Side-chain preferences of a minibinder against an HD domain-containing protein

The surface covered by the binder in this study is formed mainly by helices in the C-terminal part of an HD domain-containing protein from Gammaproteobacteria. Loops lie between and beside these helices, and the patch mixes charged, polar and nonpolar side chains.

Target sequence: DQYRHLAEDPLCIELALWAHDVIYDPRASDNEARSADWFAQQFADSILTNSQRARVHELILATIHPHPHTDPDMALLQDIDLSILGADAELYDRYEGWIRQEYKFVPEAGFRKGRSTVLRSFLDQDVIYHTAELRERLEMLARDNLSRALGKLSEG

The starting design is a helical minibinder of 63 residues: MSRYERLLEKALENAEYWGQELLERAMERVEKYMPGALEEFLEIMAGMTIEEQESYVRFLISH

Modelled complex:
Amino acid sequence: DQYRHLAEDPLCIELALWAHDVIYDPRASDNEARSADWFAQQFADSILTNSQRARVHELILATIHPHPHTDPDMALLQDIDLSILGADAELYDRYEGWIRQEYKFVPEAGFRKGRSTVLRSFLDQDVIYHTAELRERLEMLARDNLSRALGKLSEG
Amino acid sequence: MSRYERLLEKALENAEYWGQELLERAMERVEKYMPGALEEFLEIMAGMTIEEQESYVRFLISH
Repeated sequence: DQYRHLAEDPLCIELALWAHDVIYDPRASDNEARSADWFAQQFADSILTNSQRARVHELILATIHPHPHTDPDMALLQDIDLSILGADAELYDRYEGWIRQEYKFVPEAGFRKGRSTVLRSFLDQDVIYHTAELRERLEMLARDNLSRALGKLSEG
Repeated sequence: MSRYERLLEKALENAEYWGQELLERAMERVEKYMPGALEEFLEIMAGMTIEEQESYVRFLISH
């Protein structure tokens, strides 16, 4: 993970990201709670301290409320969660295709309007990334990707 | 009763199962970023199952 060196507690960040990725179902309303429960089950007998387990649980739940925090690791986690937005154009465009597949039950018009709404909400923010390091690295790439995707959604 | 009012009433009934607050947030985002599209949004919702509606609403209010 190229952002590991930015974290105050990189092990907990990596575990939270892994648990978040393991339990994802776009039709479910409780993915973050399910990820936290899954983590607690998997690491109940681990060598992690109670403090580390509580911290990972806290970080997983922070993705429910994705707004800036004064806690540097929560801000970093939220920015890393959005790092795909700042990927190179080929990967980002593939990611958009994966999102369309995940929401294939949505009619084309609904997907176009819904995805456009989400992309515009990112572009409307003064900054997408709230840590200086990810903002410097990813902000311009993300805005380019989002603008390009919006253009494609409007062609329909 | 207008078509919009009928669609809104049905969406509010269905939101009793997954959350009126989620519906309100989604409608606010649609109104802000896609002015004039509320009736179409509600029409699309009316064609979905309850589970699909919740997922679509959460999709609309995600990052």

All structures and effects on binding described here are computed, and none is measured. Each candidate carries mutations chosen by a script and is compared with the working design, the best sequence up to that point.

The first candidate carries R29K in the binder's second helix. The starting design cannot be placed reliably on the target, so Arg29 has no assignable partners. The ranking is essentially unchanged, and the mutation is not kept. Placement remains uncertain, and exchanging one long, positive side chain for another appears to matter little in this background.

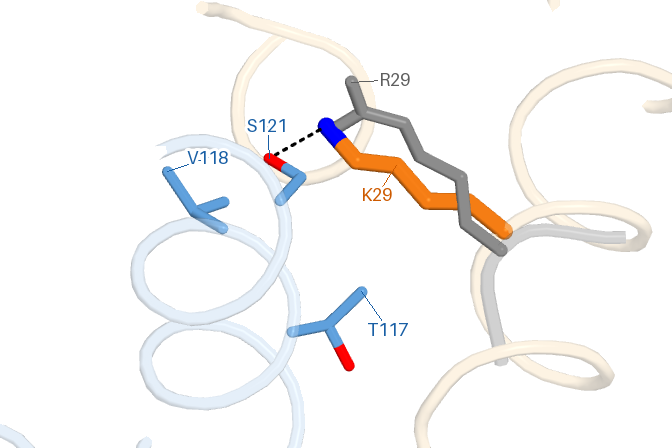
R29K, with the old side chain in gray, the new one in orange, and target Thr117, Val118 and Ser121 in blue. In every panel, a dashed line is a polar contact in that particular model; a bond that most other predictions lack is treated as absent in the text.

R29Y and K32D replace two positive residues of the same helix, neither with known contacts, by an aromatic and an acidic one. This candidate ranks worse and is dropped. It also lacks a dependable position, so contacts cannot explain the loss.

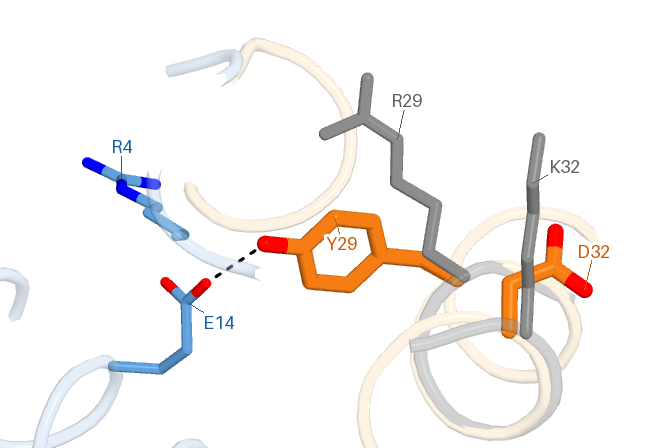
R29Y and K32D with target Arg4 and Glu14, the old binder superimposed on the new pose.

E40K reverses a charge in the third helix, where Glu40 has no defined partner. The mutation is predicted to impair binding, and the starting design stays. The complex is still too uncertain to suggest a cause.

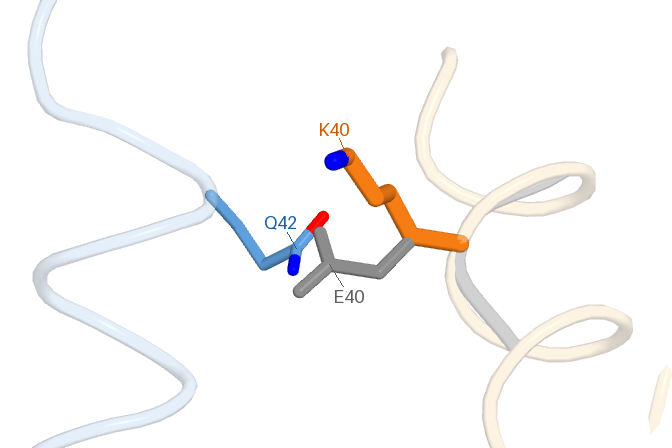
E40K with target Gln42, the old binder superimposed on the new pose.

M34E puts an acid in the loop after the second helix, replacing a methionine whose contacts are unknown. The candidate ranks better and becomes the working design. The binder now has a defined position, with Glu34 forming a salt bridge to target Arg120. This charge pairing, which methionine cannot offer, probably helps to fix the binder's orientation.

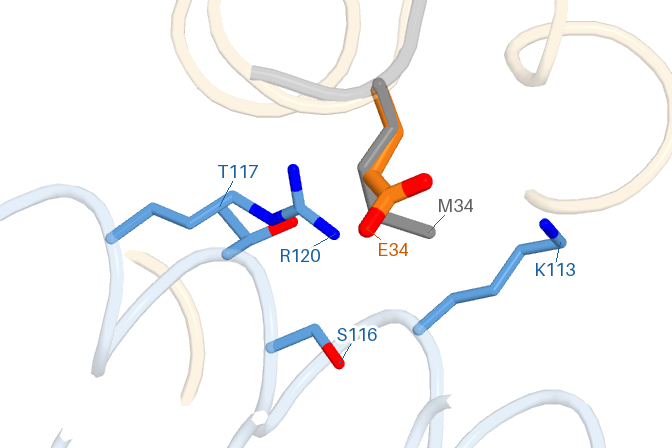
M34E with target Lys113, Ser116, Thr117 and Arg120.

The next candidate combines S55R in the fourth helix with H63Q at the C-terminus. Ser55 hydrogen-bonds to the backbone of target Pro26 and rests against target Arg27, while His63 lies against target Phe122. The pair is predicted to improve binding and is kept. Arg55 still meets target Arg27, reaches target Phe105, and engages target Glu102 through a salt bridge and a hydrogen bond to its backbone. Gln63 touches target Pro66. Arginine's reach and charge plausibly contribute, although the two effects cannot be separated.

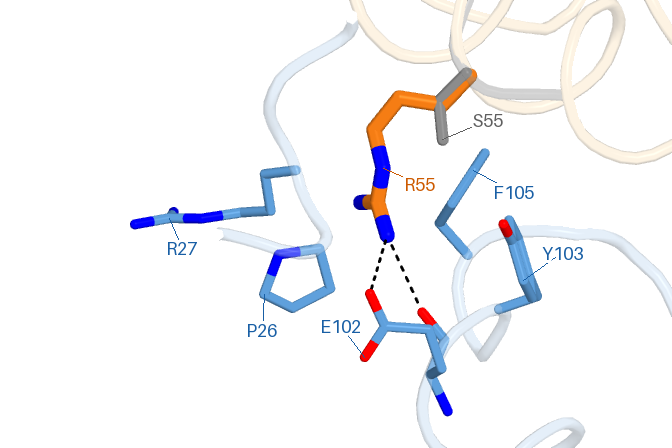
S55R with target Pro26, Arg27, Glu102 and Phe105.

R29K returns, now with L60I in the fourth helix. Arg29 lies against target Thr117, and Leu60 against target Gly114. The result is a large predicted gain, and both mutations are carried forward. Each new residue keeps its predecessor's partner, and Lys29 adds a hydrogen bond to target Ser121, while binder Glu40 loses its packing and salt bridge with target Lys113. R29K made no difference earlier, but that background was too different to justify crediting L60I alone.

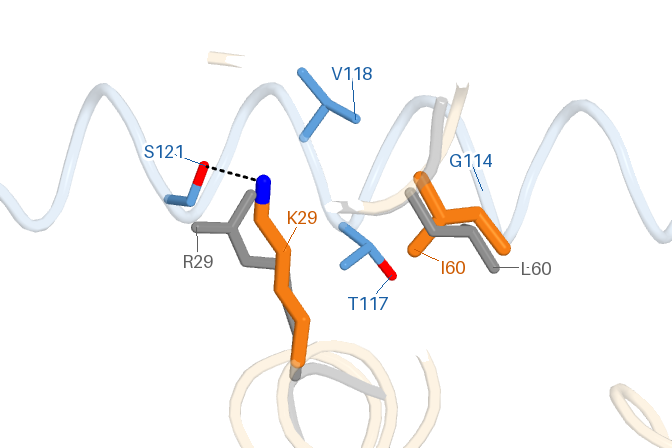
L60I and R29K with target Gly114, Thr117, Val118 and Ser121.

Y33W and R55K alter both the second and fourth helices. Tyr33 lies along target Thr117, Arg120, Ser121 and Asp124 and hydrogen-bonds to the aspartate, and Arg55 spans target Arg27, Glu102 and Phe105. The candidate ranks far worse and is discarded. Its position becomes uncertain. Tryptophan may be too bulky, or lysine may fail to reproduce the bonding of arginine's flat guanidinium group.

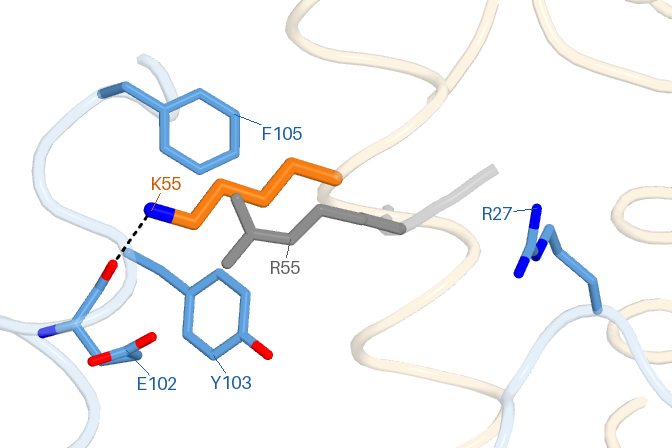
R55K with target Arg27, Glu102, Tyr103 and Phe105.

Y56M replaces a fourth-helix tyrosine that covers target Val106 and Gly110 and hydrogen-bonds to the glycine's backbone. It is predicted to be very harmful, so Tyr56 stays. The binder no longer docks reliably. Glycine leaves the target's backbone accessible, and a flat ring tipped with a hydroxyl probably suits that spot much better than flexible methionine.

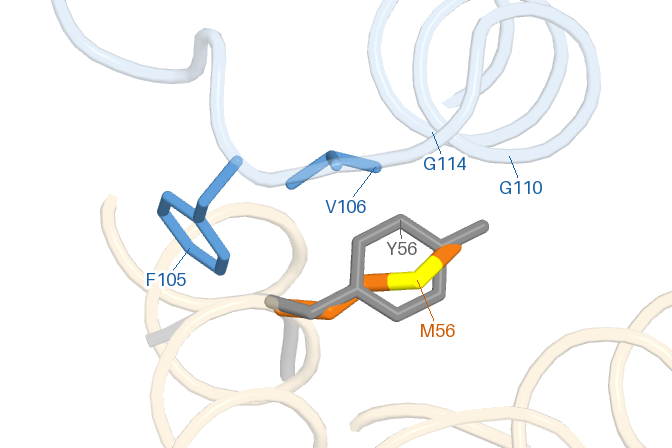
Y56M with target Phe105, Val106, Gly110 and Gly114.

In the candidate with I44E and E54D, the original Ile44 of the third helix sits against target Pro107 and Gly110, whereas Glu54 of the fourth only grazes target Arg27. The predicted loss is large, and neither mutation is kept. Glu44 touches target Gly110 and hydrogen-bonds to its backbone, Asp54 has no lasting partner, and binder Glu40 regains its salt bridge to target Lys113. These polar interactions may not repay the cost of removing water from a carboxylate at a nonpolar patch, though E54D could also contribute.

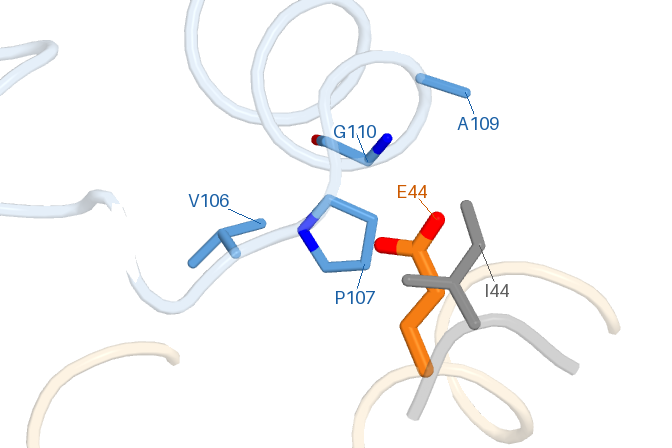
I44E with target Val106, Pro107, Ala109 and Gly110.

E52Y and F59V both fall in the fourth helix. Glu52 leans on target Phe105, and Phe59 nestles among target Tyr103, Phe111, Gly114 and Arg115. Binding is predicted to be severely impaired, and the pair is rejected. No trustworthy placement remains. Valine is probably too small to fill the ring's space and is less favorable in a helix, but the added bulk at position 52 may also matter.

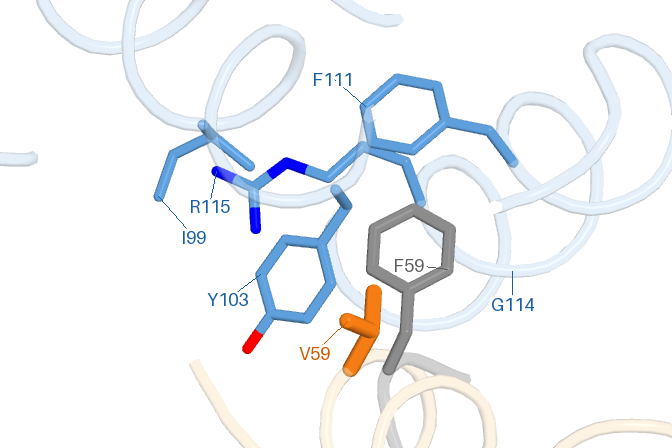
F59V with target Tyr103, Phe111, Gly114 and Arg115.

Y33F removes the hydroxyl from the tyrosine that bonds to target Asp124, and E40D shortens a glutamate in faint contact with target Ala109 and Lys113. This combination ranks far worse and is set aside. Its contacts cannot be assigned. Loss of the hydrogen bond is a reasonable explanation, as is aspartate's low helix propensity.

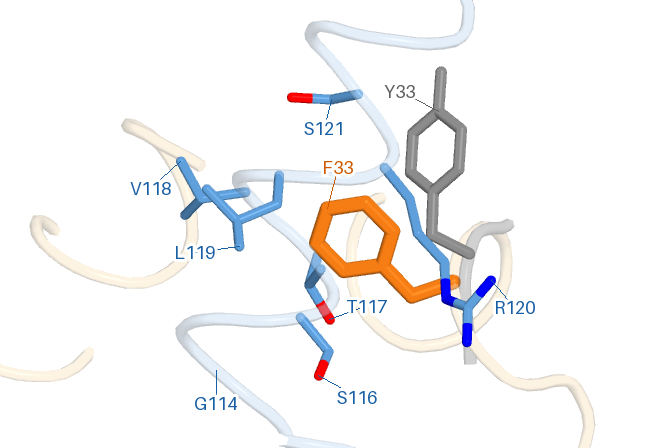
Y33F overlaid on the earlier design's pose, with target Ser116, Thr117, Arg120 and Ser121.

Y33N is paired with E54D, removing the ring that lies along the target helix from Thr117 to Asp124 and shortening the glutamate that brushes target Arg27. A large predicted loss leaves the working design unchanged. The binder has no settled position, perhaps because asparagine, although able to hydrogen-bond, lacks tyrosine's reach and surface. The share due to E54D is unknown.

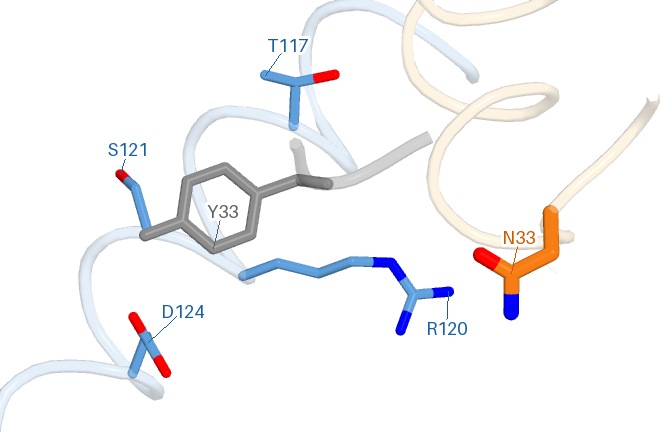
Y33N overlaid on the earlier design's pose, with target Thr117, Arg120, Ser121 and Asp124.

K29Q changes only the lysine that touches target Thr117 and hydrogen-bonds to target Ser121. It ranks worse, and Lys29 is retained. Gln29 makes just glancing contact with those residues, suggesting that the shorter, neutral side chain engages them less well.

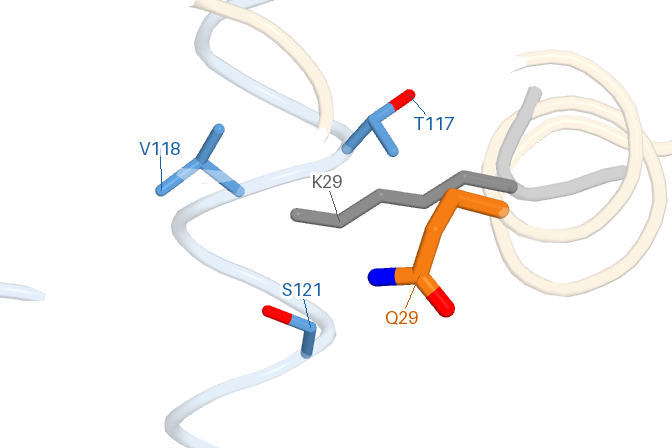
K29Q with target Thr117, Val118 and Ser121.

E40L substitutes a nonpolar residue for the glutamate at the fringe of target Ala109 and Lys113. The mutation is predicted to be helpful and enters the working design. Leu40 is just as peripheral, but binder Glu34 now rests against target Lys113 and Ser116. The benefit may therefore be indirect, since leucine's own contacts do not explain it.

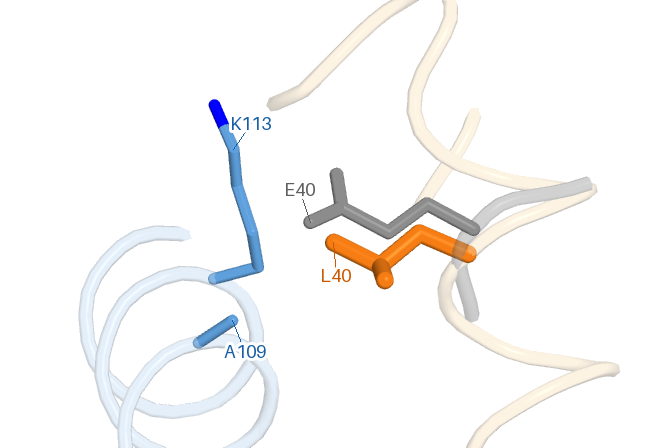
E40L with target Ala109 and Lys113.

M27I and F41I change residues in the second and third helices that have no persistent contact with the target. The candidate ranks better, and both are adopted. Ile27 still has no steady partner there, whereas Ile41 meets target Lys113. Binder Ile44 shifts from target Gly110 to Ala109, and packing is lost between binder Glu34 and target Lys113 and between binder Ile60 and target Gly114. The helices may have settled differently, through either mutation or both.

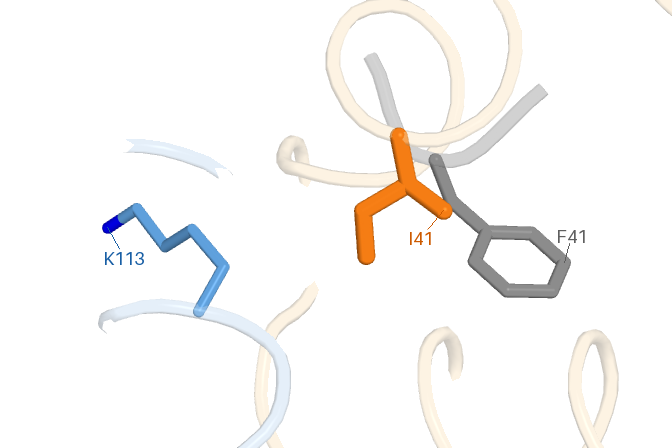
F41I with target Lys113.

I41F and R55S restore two starting residues. At this stage Ile41 touches target Lys113, and Arg55 contacts target Arg27 and Phe105 and bonds to the backbone of target Glu102. The reversal is a predicted loss and is not kept. Phe41 has no stable contact, and Ser55 reaches only target Phe105. Binder Leu40 replaces Ile44 against target Ala109, and binder Glu51 meets target Arg27, apparently without making up for what positions 41 and 55 give up.

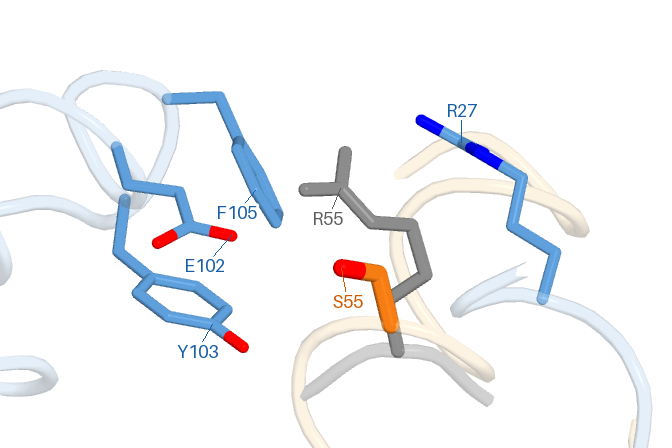
R55S with target Arg27, Glu102, Tyr103 and Phe105.

E52R and R58H act on the fourth helix, where Glu52 lies against target Phe105 and Arg58 against target Ser29. Together they are predicted to be very harmful and are discarded. With no reliable arrangement to inspect, the cause is unclear. Arg52 might repel binder Arg55 one turn away, or histidine might fall short of the target loop.

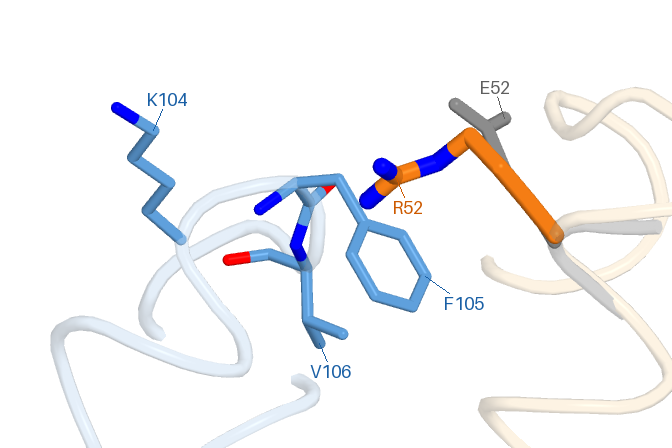
E52R overlaid on the earlier design's pose, with target Lys104, Phe105 and Val106.

E34M and Q63H return two loop positions to their starting identities. Glu34 forms salt bridges with target Lys113 and Arg120 and touches target Ser116 and Thr117, while Gln63 contacts target Pro66 and Phe122. The candidate ranks far worse and is rejected. Its position is again undefined, which fits the earlier effect of M34E alone and points to the lost charge pairing, without excluding a role for Q63H.

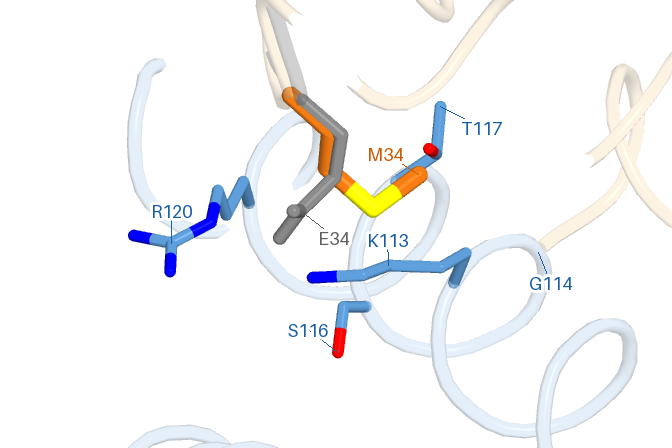
E34M overlaid on the earlier design's pose, with target Lys113, Ser116, Thr117 and Arg120.

Y33Q and F59V remove the ring beside target Thr117, Arg120, Ser121 and Asp124 and the ring among target Tyr103, Phe111, Gly114 and Arg115. They are predicted to impair binding greatly, and the working design stands. The binder cannot be placed with confidence, probably because the smaller side chains leave one or both sites poorly covered.

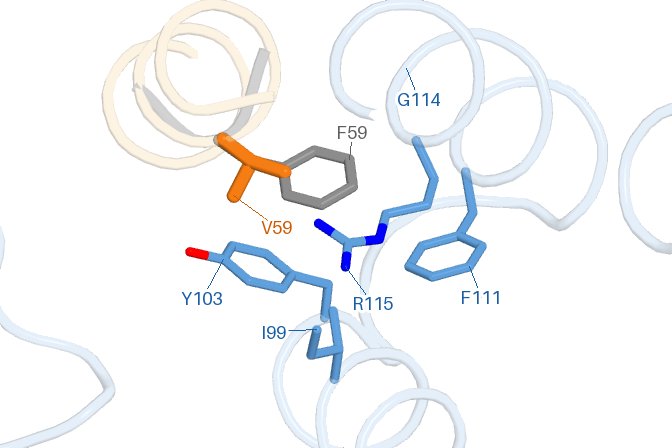
F59V overlaid on the earlier design's pose, with target Ile99, Tyr103, Phe111 and Arg115.

The best design overall is the one produced by M27I and F41I. It carries M27I, R29K, M34E, E40L, F41I, S55R, L60I and H63Q, ranks far better than the start, and has a confidently predicted interface.

Final sequence: MSRYERLLEKALENAEYWGQELLERAIEKVEKYEPGALELILEIMAGMTIEEQERYVRFIISQ

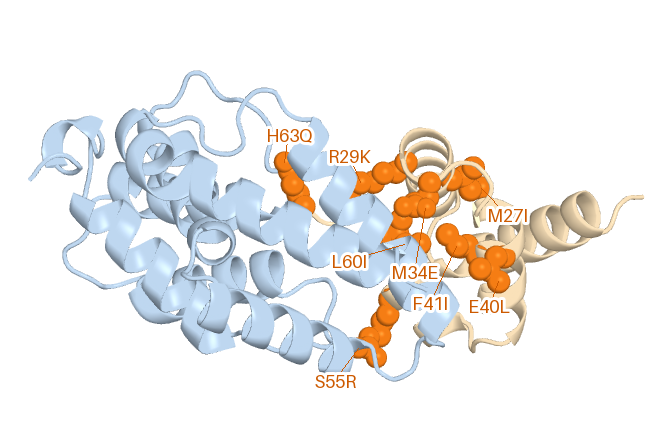
The final complex, with the target in pale blue, the binder in pale orange, and side chains that differ from the start as orange spheres.

Against this target, the predictions favor aromatic contacts bordered by well-placed charges. The clearest evidence, from single mutations, supports a glutamate at binder position 34 facing target Lys113 and Arg120, a tyrosine at 56 over target Val106 and Gly110, and lysine over glutamine at 29 beside target Thr117. Leucine is preferred to glutamate at the peripheral position 40. Paired mutations suggest, less directly, a tyrosine at 33 that reaches target Asp124, a phenylalanine at 59 against target Tyr103 and Phe111, and an arginine at 55 spanning target Arg27, Glu102 and Phe105. They also favor isoleucines at 41 and 44 facing the target's stretch from Pro107 to Lys113, and are consistent with keeping binder Glu52, Arg58 and Gln63. The predictions argue against replacing the binder's rings at 33, 56 and 59, removing the acid at 34, shortening the side chain at 55, or introducing an acid at 44, even where it gains a hydrogen bond.